The surface this antibody Fv covers is mostly helical, rich in lysine and arginine, and edged by loops and a stretch of strand. It belongs to a bacterial dinitrogenase iron-molybdenum cofactor biosynthesis domain-containing protein.

Target sequence: MKIDSTTFGAITIDGTTYQYDVVVRLSGEVVKRKKKLSKNLYGTSHVLSKDEAKFLFEKGCDQVVIGSGQMGNVHLSPQAEAYVKRKGCEVLLRPTPEAIRMFNRSHARRIGLFHVTC

Starting Fv: VH: EVQLVQSGAEVKKPGESLKISCKGSGYTGTDIDYGWVRQMPGKGLEWMGDINPDDSDTTYSEKFKVQVTISADKSISTAYLQWSSLKASDTAMYYCARANEDAFLTDKPPEVYWGQGTLVTVSS VL: DIVMTQTPLSLSVTPGQPASISCRSSQSLVSTIGYNLVHWYLQKPGQSPQLLIYKASDRYSGVPDRFSGSGSGTDFTLKISRVEAEDVGVYYCSQMKKSPFTFGQGTKVEIK

The two are predicted to dock like this:
Amino acid sequence: MKIDSTTFGAITIDGTTYQYDVVVRLSGEVVKRKKKLSKNLYGTSHVLSKDEAKFLFEKGCDQVVIGSGQMGNVHLSPQAEAYVKRKGCEVLLRPTPEAIRMFNRSHARRIGLFHVTC
Amino acid sequence: EVQLVQSGAEVKKPGESLKISCKGSGYTGTDIDYGWVRQMPGKGLEWMGDINPDDSDTTYSEKFKVQVTISADKSISTAYLQWSSLKASDTAMYYCARANEDAFLTDKPPEVYWGQGTLVTVSS
Amino acid sequence: DIVMTQTPLSLSVTPGQPASISCRSSQSLVSTIGYNLVHWYLQKPGQSPQLLIYKASDRYSGVPDRFSGSGSGTDFTLKISRVEAEDVGVYYCSQMKKSPFTFGQGTKVEIK
Repeated sequence: MKIDSTTFGAITIDGTTYQYDVVVRLSGEVVKRKKKLSKNLYGTSHVLSKDEAKFLFEKGCDQVVIGSGQMGNVHLSPQAEAYVKRKGCEVLLRPTPEAIRMFNRSHARRIGLFHVTC
Repeated sequence: EVQLVQSGAEVKKPGESLKISCKGSGYTGTDIDYGWVRQMPGKGLEWMGDINPDDSDTTYSEKFKVQVTISADKSISTAYLQWSSLKASDTAMYYCARANEDAFLTDKPPEVYWGQGTLVTVSS
Repeated sequence: DIVMTQTPLSLSVTPGQPASISCRSSQSLVSTIGYNLVHWYLQKPGQSPQLLIYKASDRYSGVPDRFSGSGSGTDFTLKISRVEAEDVGVYYCSQMKKSPFTFGQGTKVEIK
């Protein structure tokens, strides 16, 4: 699995370009981020809720790599961070271009969340 | 005010089952985790796992995952630790602890409570 | 698993003298917002553990100011400026950066 590139509003993964925020599963499957799980609670998708962390998490995950957008606007709520760490995952949060490089270099079992629409 | 009261000491034989409890009293809170900690005789502390009683979301240390079951009954503010088949190596003190699930991740002071411990002795 | 290594494992202190306990982690313990997720506990003889210091340097409610914590990342220190008889017990550092949450081996503090 390789994340090829990002531009404003888009991310290209295995040759497919997505014009929305994505989650990359442990399997390499790419799904749309469920922003409503955070927006319904916080009024913004820039603060990840516990429910969105539950959507992200998969059993066997070692790392959750989070691309916080080009400007670095996304972060975890305390409840989301607590959830992920209880599940034994390291959280790596960086601006999306750097997060992509970390995701590609990692040898761990990792999930990716990539914010691209800001 | 907030208290965690654990069930009494147990003396068991290998192969027997056991369920010990940790009852919270005082204040009713939401988003609370109950954790279990083992201390073998003369040894240090080992985290075994925890549970959020509101949704039964349970996390185990891999070391203990197949040895014990953690459960809870939120209607009586009680967490449980249980064995289906005890071994002599399960002889230890077992503590429960309680904190809000976002403890240490905000600027607010944490509220952390420990039970008095339950001594479990398993011998033939 | 994140390994927490304490030194020394045993400490004999004259009352009124300072004590210092070191804790080193195998990985950085910094959260996404910059908190050091290292906590110090005291287990007095025959008692449950009690929280002393959280997030490396914050004193828990009711803890005397002779206890202080410092450090960042992987190296942390607990200091007792003047050891009193009531400070006897086993001190543990712990990490809550990620599950499984782990403790150091413990440092037994005694009065000589």

Each chain is numbered sequentially, not by an antibody scheme. All structures and outcomes here are computed predictions, with no measurements behind them.

The first round tries heavy-chain T59W in CDR-H2, where the threonine lies against target R86 and hydrogen-bonds to it. In silico, T59W should lower affinity, so the start remains the running best. The variant cannot be placed reliably; perhaps the indole is too bulky.

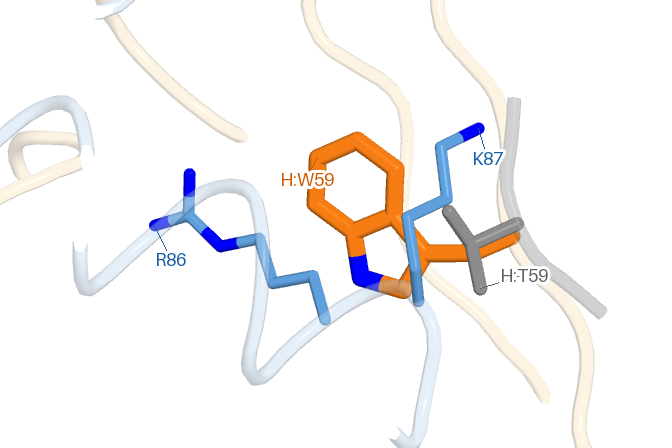
Heavy-chain T59W near target R86 and K87, with the old side chain gray, the new one orange and target residues blue. These views use one predicted model apiece and draw its polar contacts as dashes; the text counts only contacts that most of the models share.

Round two pairs heavy-chain D57H in CDR-H2 with heavy-chain D102Y in CDR-H3. D57 forms salt bridges with target R86 and K87, while D102 rests on target P78 and hydrogen-bonds to Q79. The prediction flags a possible affinity loss, and both are dropped. No trustworthy pose emerges. Removing two acids from a basic interface may be costly, but their effects cannot be separated.

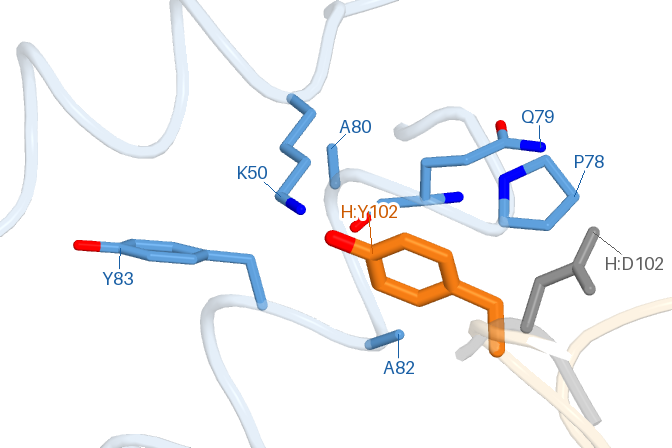
Heavy-chain D102Y, overlaid on the earlier pose, near target K50, P78 and Q79.

Next comes light-chain K97Q in CDR-L3, whose lysine only grazes target K85. With K97Q, the binder is expected to bind far more tightly, and this becomes the running best. The glutamine hydrogen-bonds to K85, with backbone involvement, and heavy-chain D102 settles against target Q79. Probably a neutral polar partner suits K85 better than another positive charge.

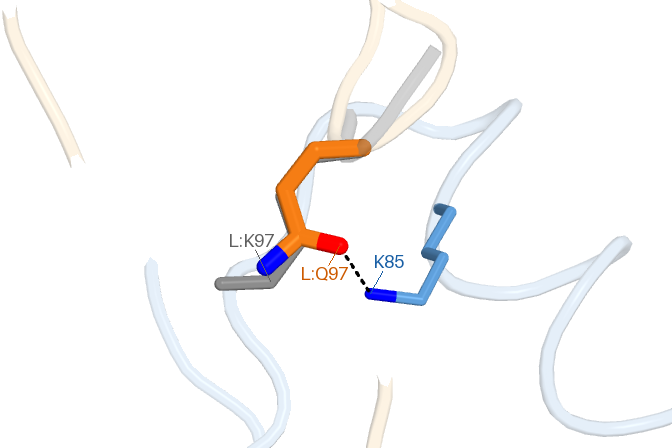
Light-chain K97Q beside target K85.

Round four combines heavy-chain E101Y in CDR-H3 with light-chain S31R in CDR-L1. E101 lies against target K50 and Q79 and salt-bridges K50; S31 merely brushes target E81 and K85. Swap in both and the modelled binder ends up much weaker, so neither stays. Its pose is uncertain. The lost salt bridge or a new positive charge near K85 could each contribute.

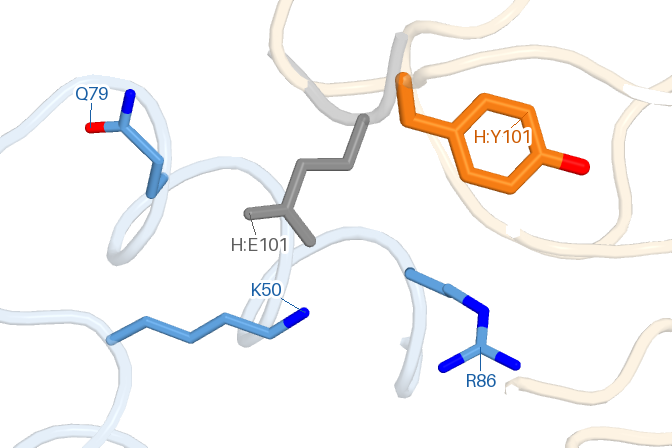
Heavy-chain E101Y with target K50, Q79 and R86.

Round five makes light-chain M96T and S99A in CDR-L3. M96 scarcely reaches target K85 at this stage. S99 shares a main-chain hydrogen bond with K85, and both touches target R86 and bonds to its backbone. With this pair included, the binder is predicted to far outbind the running best, and both are kept. T96 remains marginal, while A99 loses only the bond to R86, with which heavy-chain D57 gains a backbone hydrogen bond. Smaller side chains may let the interface settle, though neither mutation can be credited alone.

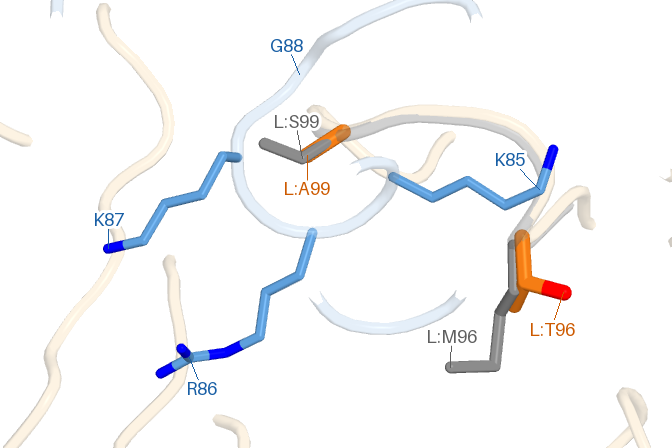
Light-chain S99A and M96T with target K85, R86, K87 and G88.

Round six tests heavy-chain D57Q with light-chain Q97W. The aspartate holds target R86 and K87, and the glutamine hydrogen-bonds to target K85. One would expect this variant to bind far more weakly than the running best, and it is set aside. There is no dependable pose, but disrupting polar contacts on both chains is a plausible cause.

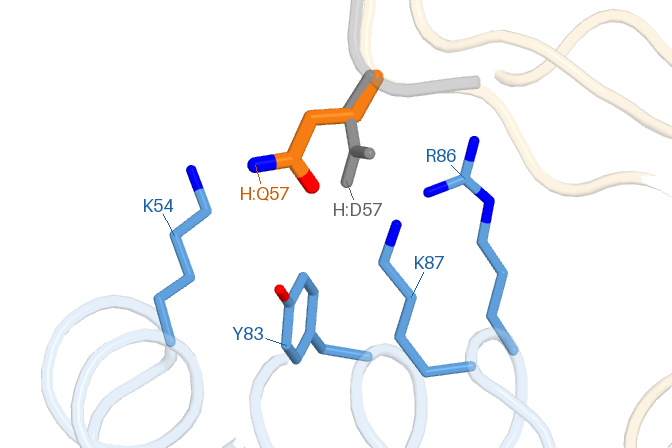
Heavy-chain D57Q, overlaid on the earlier pose, near target K54, Y83, R86 and K87.

Round seven makes heavy-chain D57L alone, replacing that same partner of target R86 and K87. In silico, D57L should sharply lower affinity, so the aspartate stays. The new contacts cannot be assigned. Leucine is similar in size but cannot pair with basic groups, which suggests that the carboxylate matters and fits the histidine and glutamine variants too.

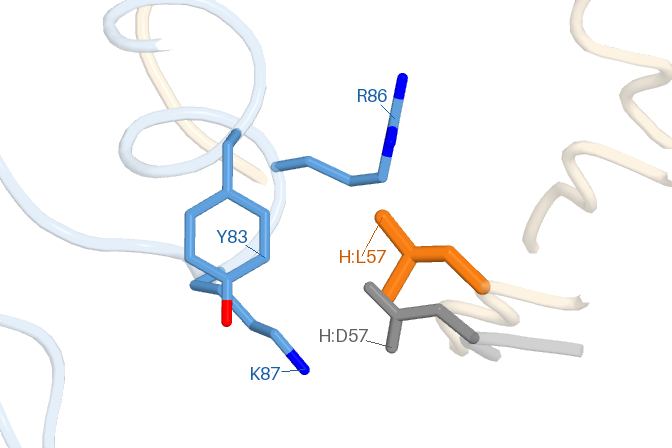
Heavy-chain D57L with target Y83, R86 and K87.

Round eight turns to light-chain L37D in CDR-L1, where the leucine leans on target K85. The computed flag is a possible affinity loss, and leucine is retained. The aspartate does form a salt bridge with K85, but light-chain Q97 loses its backbone hydrogen bond there. The ion pair apparently fails to repay that loss and the cost of desolvating an acid.

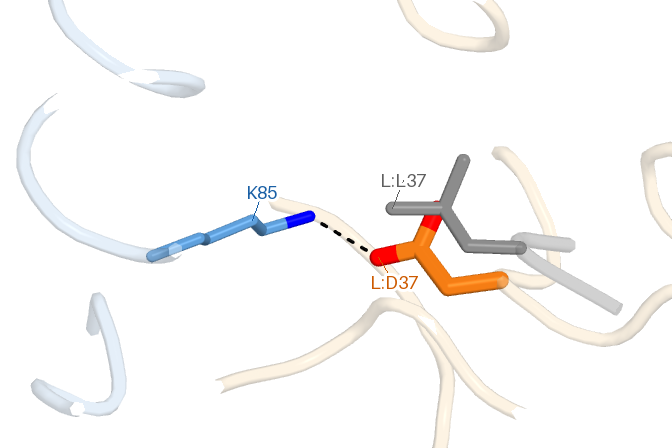
Light-chain L37D beside target K85.

Round nine couples heavy-chain T106L in CDR-H3 with light-chain T96W. T106 sits against target P78, and T96 hardly meets target K85. With these mutations, the binder is expected to bind much less tightly, and neither is carried forward. No clear binding geometry results. Both side chains grow, so crowding at either site is possible.

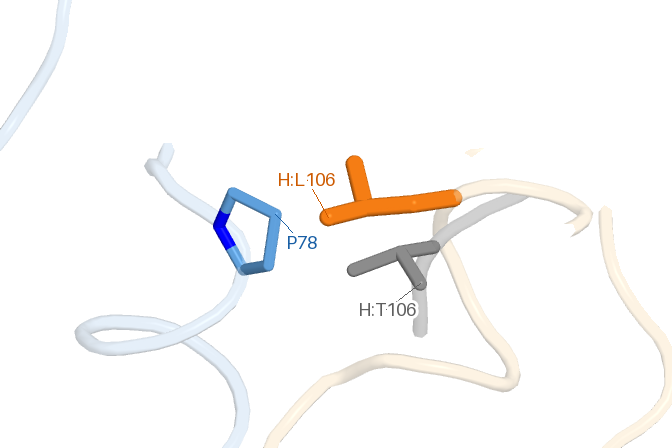
Heavy-chain T106L, overlaid on the earlier pose, beside target P78.

Round ten tries heavy-chain T59F, where the threonine now simply rests against target R86. Swap in T59F and the prediction is a weaker binder, so threonine stays. The ring contacts both R86 and K87, so contacts alone do not explain the loss. Taken with the tryptophan result, it suggests that large aromatics fit poorly here.

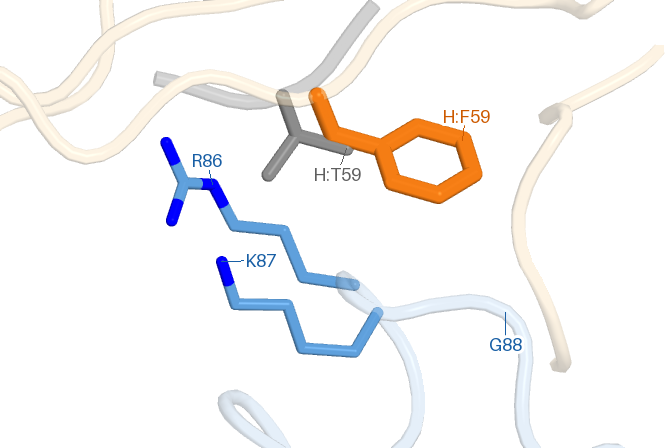
Heavy-chain T59F with target R86, K87 and G88.

Round eleven makes light-chain K98S in CDR-L3, where the lysine lies along target loop residues G88 and C89. As long as it carries K98S, the binder is predicted to fall far short of the running best, which stands. Serine hydrogen-bonds to the G88 backbone but gives up the packing, probably because it is too short to cover the loop.

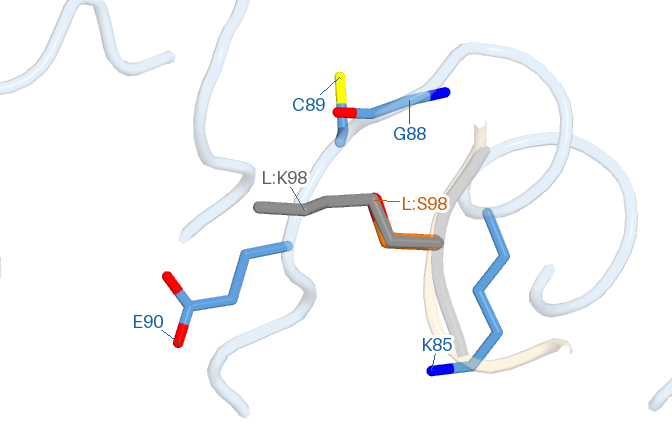
Light-chain K98S with target K85, G88, C89 and E90.

Round twelve tests heavy-chain D33L in CDR-H1. This aspartate, salt-bridged to target R86 in the starting design, now only skims it. One would expect the D33L variant to bind more tightly, and it becomes the running best. Leucine packs against R86, so a nonpolar surface along the arginine seems worth more than a poorly engaged charge.

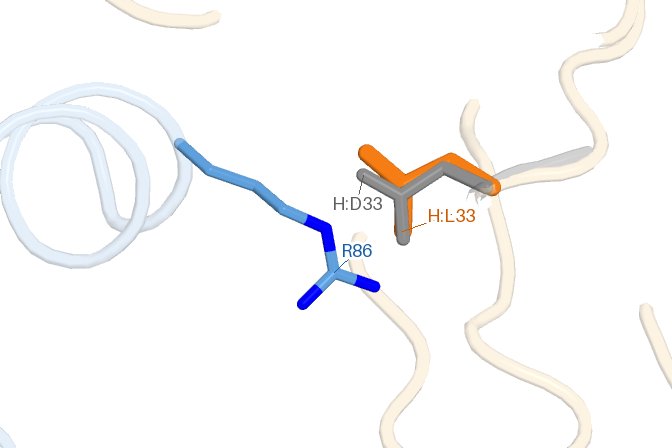
Heavy-chain D33L beside target R86.

Round thirteen makes light-chain A99G. The alanine touches target R86 and shares a main-chain hydrogen bond with target K85. In silico, A99G should leave affinity about the same, and alanine is retained. Glycine keeps the bond but loses the packing. Light-chain Q97 also loses its backbone bond to K85, while heavy-chain E101 gains a salt bridge to R86, so the changes may cancel.

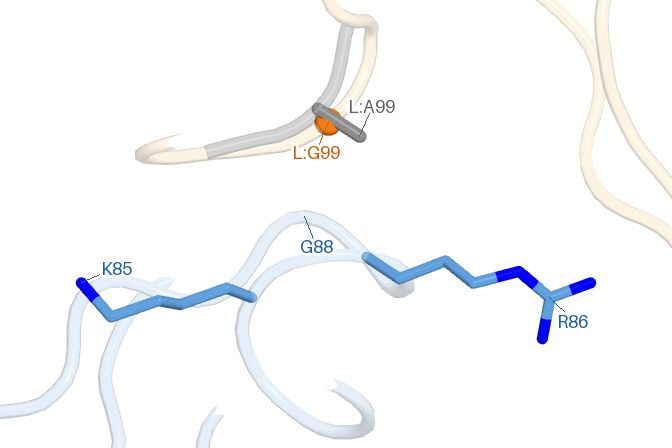
Light-chain A99G with target K85, R86 and G88.

Round fourteen tries light-chain K98R, replacing the lysine that covers target G88 and C89. The prediction flags little if any change in affinity, so lysine stays. Arginine preserves both contacts and also reaches target E90, suggesting that either long, basic side chain will serve.

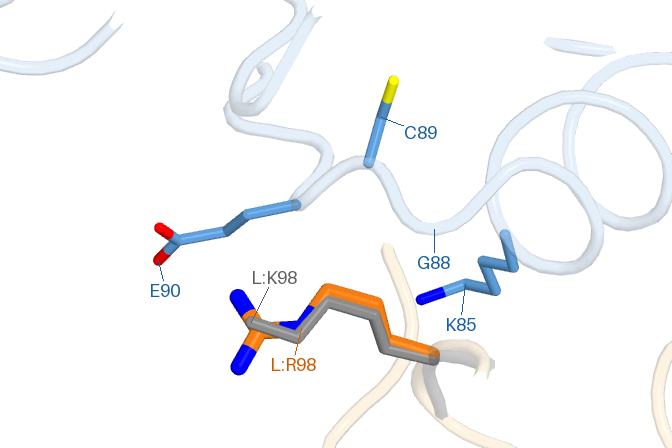
Light-chain K98R with target K85, G88, C89 and E90.

The overall best carries heavy-chain D33L and light-chain M96T, K97Q and S99A, and is predicted to bind far more tightly than the start.

Final Fv: VH: EVQLVQSGAEVKKPGESLKISCKGSGYTGTDILYGWVRQMPGKGLEWMGDINPDDSDTTYSEKFKVQVTISADKSISTAYLQWSSLKASDTAMYYCARANEDAFLTDKPPEVYWGQGTLVTVSS VL: DIVMTQTPLSLSVTPGQPASISCRSSQSLVSTIGYNLVHWYLQKPGQSPQLLIYKASDRYSGVPDRFSGSGSGTDFTLKISRVEAEDVGVYYCSQTQKAPFTFGQGTKVEIK

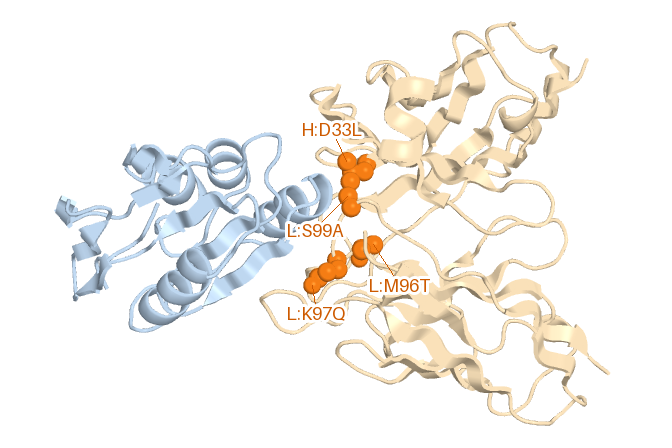
The whole final complex, with the target pale blue, the binder pale orange and side chains that differ from the start as orange spheres.

The predictions favor a binder organized around target K85, R86 and K87. For R86 and K87, that means an aspartate at heavy-chain 57, a compact residue at heavy-chain 59 and nonpolar packing from heavy-chain 33. For K85, it means a neutral hydrogen-bonding side chain at light-chain 97 and leucine at light-chain 37. Small residues at light-chain 96 and 99 are favored as a pair, and light-chain 98 needs a long side chain, lysine or arginine, across target G88 and C89.

Heavy-chain D50, D55 and E101 supply further modelled salt bridges, to target R86, K54 and K50 respectively, and CDR-H3 covers target P78, though none of these positions is tested alone. The predictions argue against aromatics at heavy-chain 59, a positive charge at light-chain 97 and the removal of well-paired acids. Nor does a basic surface call for acids everywhere: at heavy-chain 33 and light-chain 37, leucine is favored over aspartate.